Designing a minibinder against a bacterial GFA family protein

The target was a bacterial protein of the GFA family. Its binding site consisted mostly of loops, including the C-terminal tail, with small contributions from a helix and strands.

Target sequence: MSETTPLKGSCHCGATTFEVTSPPKEVTRCNCTFCTKRGPLWAYYDPEQVKFTRREQVGTYDRNAPVAHHHCQTCGCGTWTDTPVWENNAPVPGKFKVGINSRLFDDFNLDAVRVVFLDGRNLW

The starting minibinder, 93 residues long: GLREAFRRMSARERERFARAVLRRLRRKGRADTEPARRLARFIRSEAGHSEEEFAALLRELGLTPYQMWFILLIFERYSGEPLDREQWARLLQ

The two are predicted to dock like this:
């Protein structure tokens, strides 16, 4: 039984738009050197929970990090990641999550959502 | 496999990968060490890319398992070749 309320989001200029099956119950703040500089609040989803309705001018930073970090080349917003699923300190082959930068959700009270800290600086 | 993946990489691509690894090690305070220099030389070489040697070099860096895996996942992105996860879990023990 699923009581889902779809939630839409976009980068500032609208070149990237997406919909997720339900709002996040928590968002993750990571302190790794990349996330510290970009400032995302990650909402993680299985790939089938995310539908991209528009993806224009997408930039990707993935050569110096194991996670593919996407951004809008037009307005600069950090948008989403493709990140491995981890078990027993190793990535699980072929299993990925989509990390949505929850700052991009439309009509979502980000100030009210639980923030979970991830010590990425020391973890990786 | 790893040997074939390195053989497909140009000298320029191997250099870019080596620099990416050294940048990551610098953030950990480990770039100016003999193991890091040996790893960089291994990556830059035109041949001799054995899986056993790569694993041994990674283990000498003073990194956690996650950190070693991050270097391997960066390699996958530079080489375009997925690594055998079970093999590498054994190699990194």
């Amino acid at each position: 039984m699923s009581e889902t309320t779809p939630l839409k989001g976009s980068c500032h200029c609208g070149a990237t738009t997406f919909e997720v099956t339900s709002p996040p119950k928590e968002v993750t703040r990571c302190n790794c050197t990349f996330c510290t500089k970009r400032g995302p609040l990650w909402a993680y989803y299985d790939p089938e929970q995310v539908k991209f309705t528009r993806r224009e001018q997408v930039g990707t930073y993935d050569r110096n990090a194991p996670v593919a970090h996407h951004h809008c080349q037009t307005c600069g917003c950090g948008t989403w990641t493709d990140t491995p699923v981890w078990e027993n300190n190793a990535p699980v082959p072929g299993k990925f999550k989509v990390g949505i930068n929850s700052r991009l959700f439309d009509d979502f009270n980000l100030d009210a959502v639980r923030v979970v800290f991830l010590d990425g600086r020391n973890l990786w | 496999g790893l040997r074939e993946a390195f053989r497909r990489m140009s000298a320029r691509e191997r250099e870019r990968f080596a620099r990416a690894v050294l940048r990551r090690l610098r953030r950990k305070g480990r770039a100016d060490t003999e193991p890091a220099r040996r790893l960089a030389r291994f990556i830059r070489s035109e041949a001799g890319h054995s899986e056993e040697e790569f694993a041994a070099l990674l283990r000498e860096l003073g990194l956690t398992p996650y950190q070693m895996w991050f270097i391997l996942l960066i390699f996958e992105r530079y080489s375009g070749e997925p690594l055998d996860r079970e093999q590498w879990a054994r190699l990194l023990q």

All structures and outcomes here were computed rather than measured, with binding predicted from modelled interfaces. Each mutant was made from the running best and compared with it, and substitutions were carried forward only where stated.

The first mutant combined R24D and R85D. Binder R24, in helix 2, had grazed target N64, P66 and W124, while R85, in helix 6, lay against target P91 and P93. With these substitutions, the target was predicted to find the binder a far looser partner. No reliable binding pose emerged, so neither charge reversal could be singled out.

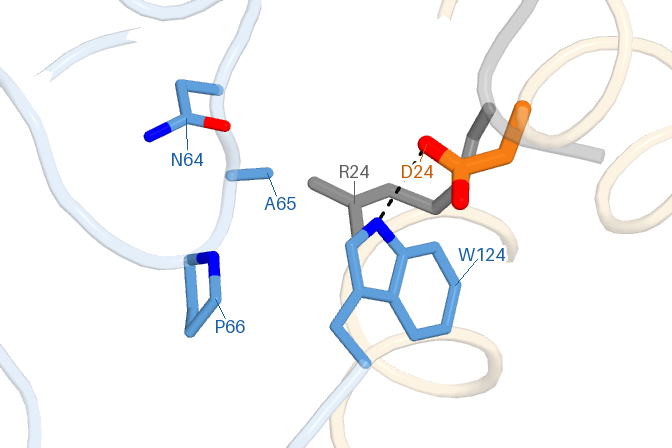
R24D, with the old side chain in gray, the new one in orange, and target N64, A65, P66 and W124 in blue. Each close-up shows one of several predicted models, with close polar atoms joined by dashes; a bond that most other predictions lack is treated as absent in the text.

Next came R23A with R77Y. Binder R23 had only brushed target N64, but R77, in helix 5, formed a salt bridge with target D62, touched A68, and hydrogen-bonded to R63 and the P66 backbone. Once both were made, the predicted interaction was undermined. The binder could not be placed with confidence, plausibly because tyrosine lacked the positive charge to pair with D62.

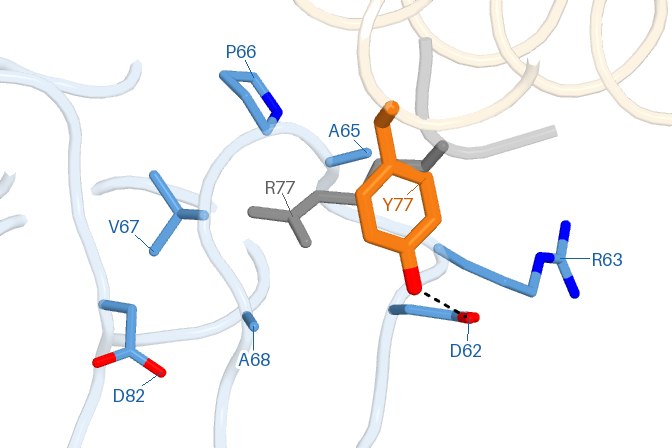
R77Y near target D62, R63, P66 and A68.

A20E and R77F replaced the same arginine along with binder A20, which sat at the fringe of target R63 and N64. Predicted affinity was diminished versus the running best. The pose was again uncertain, and I would suspect the missing salt bridge, though the added glutamate may have contributed.

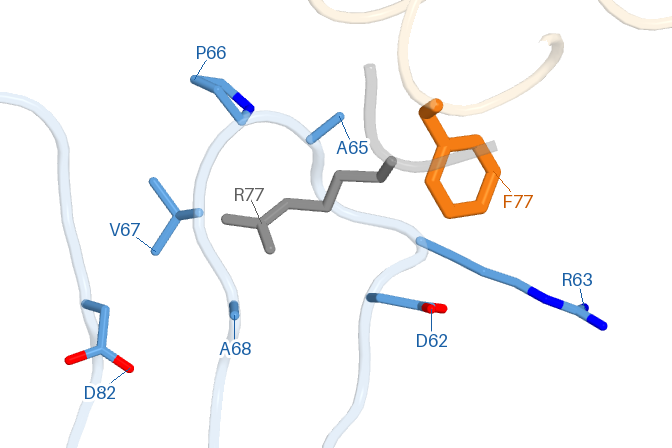
R77F near target D62, R63, P66 and A68.

R23N was paired with Q67W. Binder R23 had lain close to target N64, and Q67 rested on target W124. With these built in, the target was expected to find a much looser partner. No dependable pose was found. Tryptophan may have been too bulky beside W124, but it was never tested alone.

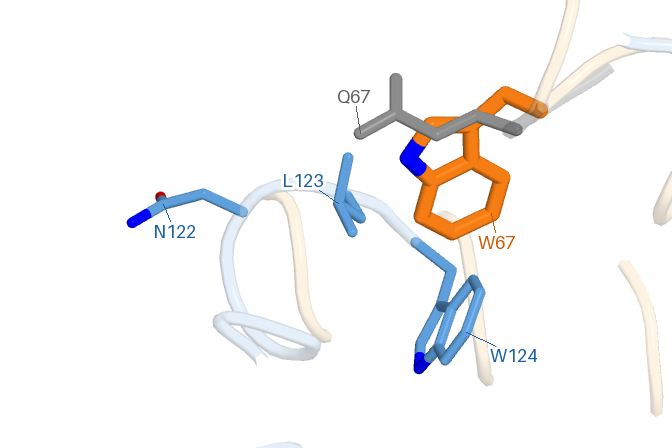
Q67W beside target N122, L123 and W124.

Q67A and W69M changed the glutamine on target W124 and a binder tryptophan that lay against target W86, A90 and P91. Once they were made, the modelled interaction was weakened, and the binder had no settled placement. Both shrank side chains that met target tryptophans, so lost packing was a reasonable guess.

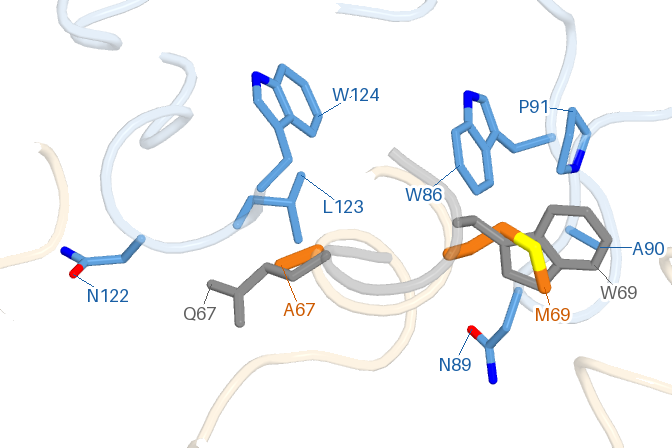
W69M and Q67A with target W86, A90, P91 and W124.

Q67I came with Y78D. Binder Q67 had touched target W124, while Y78 leaned on target R63 and hydrogen-bonded to its backbone. Predicted affinity was roughly retained, and the running best stayed. I67 still covered W124, whereas D78 made no lasting contact. Some packing elsewhere was lost, but binder R24 and R27 gained hydrogen bonds to the target backbone, which may have compensated.

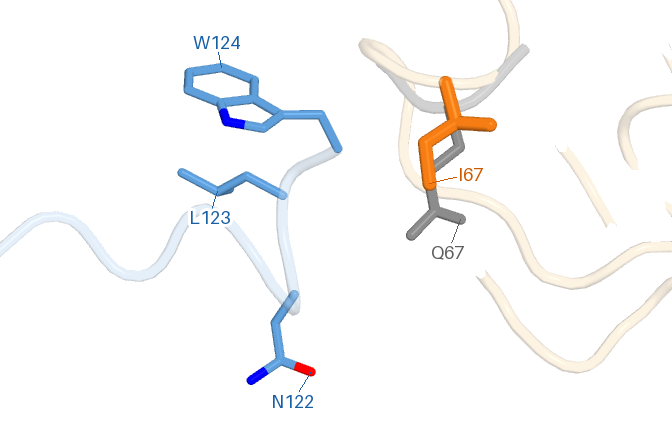
Q67I beside target N122, L123 and W124.

A20V and R27E both fell in helix 2, where A20 had hardly reached target R63 and N64, and R27 lay against target T33. With this pair, the target was predicted to find the binder a tighter partner, and the mutant became the running best. V20 now packed against N64, and E27 added a hydrogen bond to T33 while keeping the packing. Valine's extra bulk and a carboxylate suited to threonine's hydroxyl were both plausible gains, but their effects were not separated.

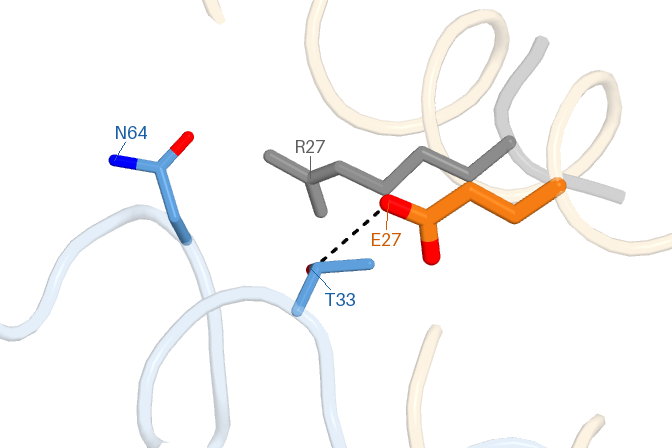
R27E with target T33 and N64.

R85A, on its own, trimmed the binder arginine that rested on target P91 and P93. Once it was made, the predicted interaction was severely undermined, and no trustworthy pose remained. Arginine's long side chain probably supplied a reach to these prolines that alanine lacked, although its charge could also have mattered.

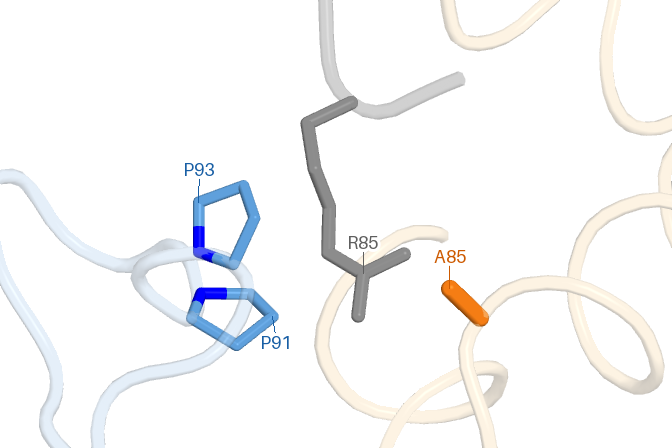
R85A, laid onto the earlier design's pose, with target P91 and P93.

R24A was then combined with Q67I. In the running best, binder R24 hydrogen-bonded to the backbone of target W124, while Q67 touched W124 and bonded to the backbone of target N122. Computed affinity was greatly diminished, and the pose was unresolved. Neither new side chain could form those bonds. The earlier tolerance of Q67I pointed toward R24A, though the surrounding sequence had been different.

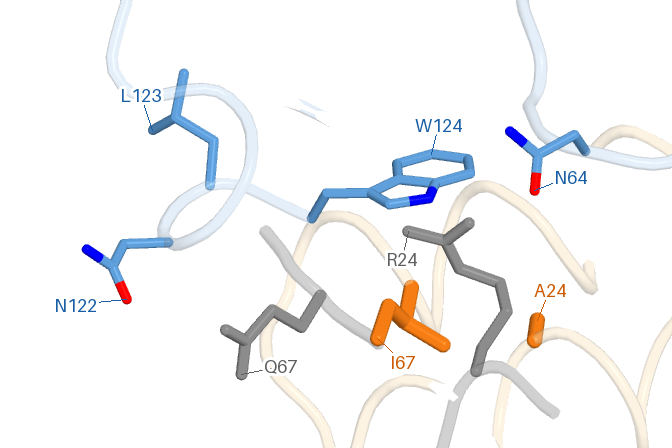
Q67I and R24A with target N64, N122, L123 and W124.

L73R replaced a binder leucine nestled among target P66, W86 and P91. With it engineered in, the target was predicted to find a far looser partner. R73 hydrogen-bonded to the P66 backbone but gave up the leucine's packing, and binder E27 and Y78 lost their hydrogen bonds to the target. A charged group apparently suited this nonpolar patch poorly, even with a bond to make.

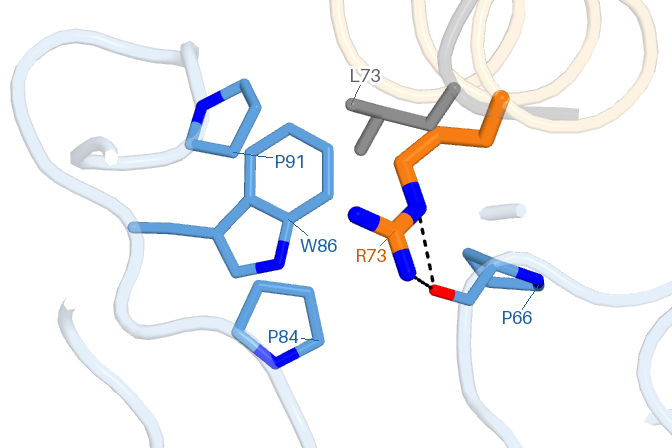
L73R among target P66, P84, W86 and P91.

R23Y removed a binder arginine that by now hydrogen-bonded to target N64. Once it was made, the predicted interaction was more or less preserved, and the substitution was not kept. Y23 lay against target R63, binder R16 gained a salt bridge to target D62, and binder R24 engaged N64. Binder V20, Q67 and I74 lost contacts, so gains and losses seemed to cancel.

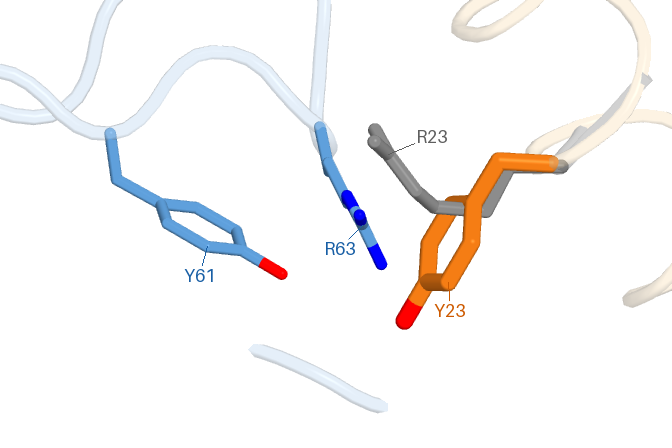
R23Y, with the old binder laid onto the new pose, near target Y61 and R63.

F70K changed the binder phenylalanine that sat against target P66 and W124. Predicted affinity was diminished versus the running best. K70 still touched both and also reached target W86, while binder I74 and R77 lost contacts. The likely cost was placing a charge among nonpolar rings that an aromatic side chain had matched.

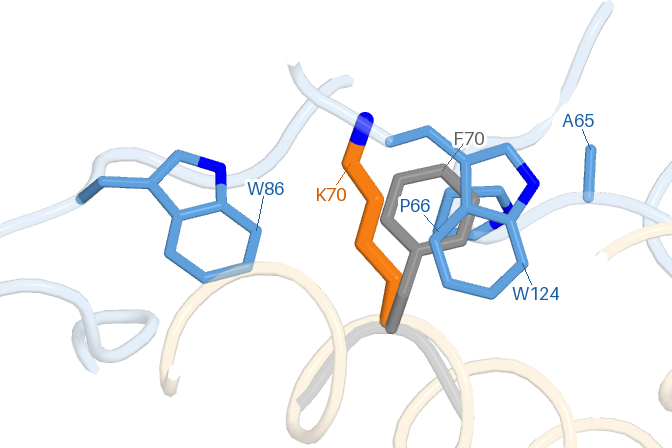
F70K among target A65, P66, W86 and W124.

Y66M replaced a binder tyrosine that contacted target W86, N89 and L123. With methionine there, the target was expected to find a tighter partner, and this became the running best. M66 packed against target W86 and W124, while binder R85 slipped off target P91. A flexible, nonpolar side chain may have fitted between the tryptophans better than a rigid ring.

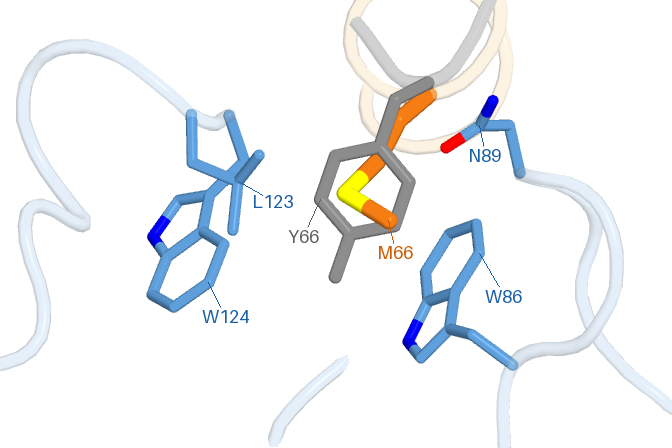
Y66M with target W86, N89, L123 and W124.

R23W came with R77Q. Binder R23 had bonded to target N64, and R77 held its salt bridge to target D62 amid hydrogen bonds along that loop. Once both were made, the modelled interaction was badly undermined. W23 settled on target R63, but Q77 merely grazed target A65. Shorter, neutral glutamine seemed unable to replace arginine's network, though R23W may have shared the blame.

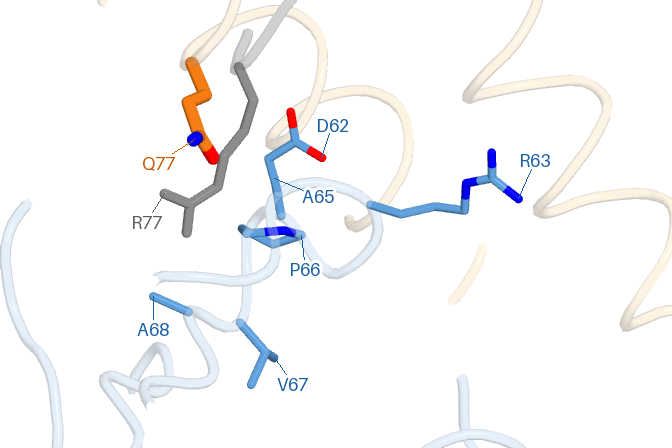
R77Q near target D62, R63, A65 and P66.

V20T and Y78P altered binder residues that rested on target N64 and R63, respectively. Predicted affinity fell far below that of the running best, with no convincing pose. Since the mutant carrying Y78D had held up, proline distorting helix 5 seemed a likelier cause than loss of the ring. The more polar threonine could also have hurt.

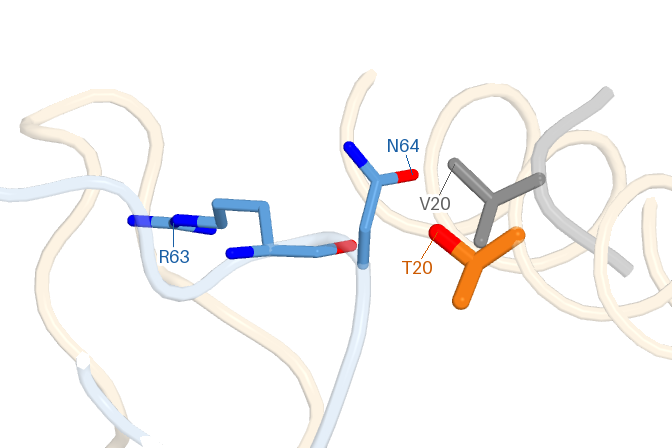
V20T, laid onto the earlier design's pose, with target R63 and N64.

R24F replaced a binder arginine then bonded to the backbone of target N64. With this substitution, the target was predicted to find a looser partner. F24 packed against target W124, and binder F70 shifted from target W86 toward A65. The new aromatic contact apparently did not make up for losing a hydrogen-bond donor.

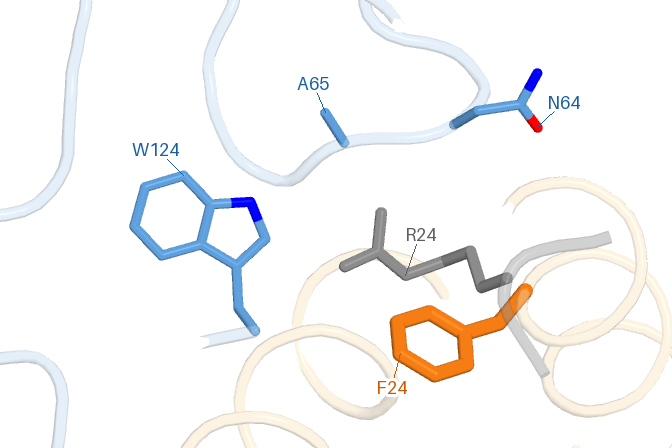
R24F with target N64, A65 and W124.

E27R and R77V changed the binder glutamate bonded to target T33 and the arginine paired with target D62. Once they were made, the predicted interaction was sharply weakened. R27 touched T33 without a hydrogen bond, and V77 scarcely reached target D62 and R63. Both losses probably counted, and the result matched the poor showing of the other mutants lacking R77.

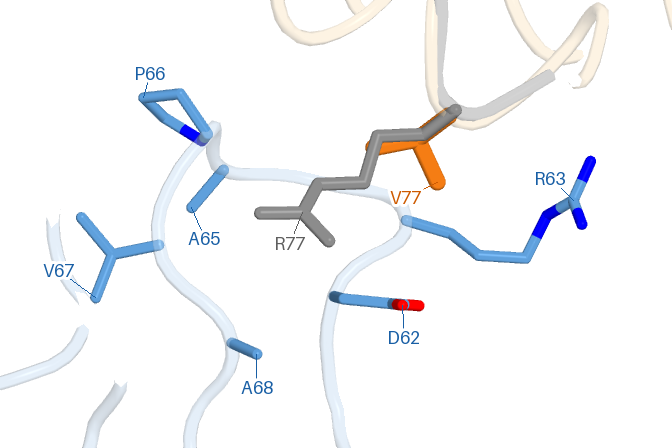
R77V near target D62, R63, P66 and A68.

K28V was paired with I74V. Binder K28 had hydrogen-bonded to the backbone of target W124, and I74 lay against target N64 and A65. Predicted affinity improved over the running best, and both were kept. V28 only skimmed target R121 and N122, and V74 retained A65. Elsewhere, binder E13 gained a salt bridge to target R63, while binder R23 and R24 bonded to the target backbone at N64 and R121, respectively. The valines' own contacts did not explain the gain, though smaller side chains may have let their neighbors settle differently.

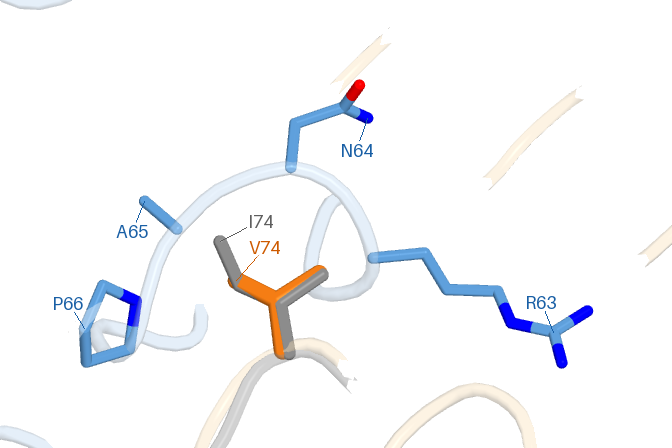
I74V with target R63, N64, A65 and P66.

That mutant was the best design overall, carrying A20V, R27E, K28V, Y66M and I74V. Its interface was modelled with confidence, and it was predicted to bind far better than the starting design.

Final sequence: GLREAFRRMSARERERFARVVLRRLREVGRADTEPARRLARFIRSEAGHSEEEFAALLRELGLTPMQMWFILLVFERYSGEPLDREQWARLLQ

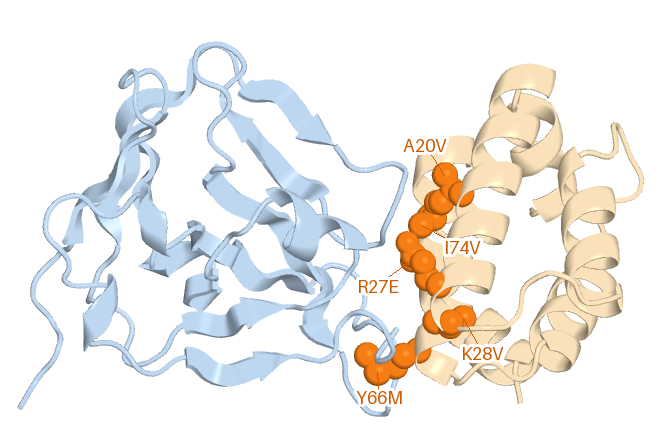
The whole final complex, with the target in pale blue, the binder in pale orange, and side chains that differ from the start as orange spheres.

For this target, the predictions favored a nonpolar face on binder helix 5, with M66, W69, F70 and L73 covering target P66, W86, P91 and W124. Methionine did better than tyrosine at binder position 66, while a positive charge at 70 or 73 was something to avoid.

Around that face, they favored binder arginines at 24 for hydrogen bonds to the target backbone, at 85 for reaching target P93, and at 77 for the salt bridge to target D62, although R77 was never changed alone. Every mutant that replaced one of these fared worse. Valines at binder positions 20, 28 and 74, and glutamate at 27 facing target T33, were favored as members of paired substitutions. Binder positions 23, 67 and 78 tolerated some change, but mutants with tryptophan or alanine at 67, or proline at 78, did poorly. The predictions supported keeping Q67 against the target's tail and leaving helix 5 intact.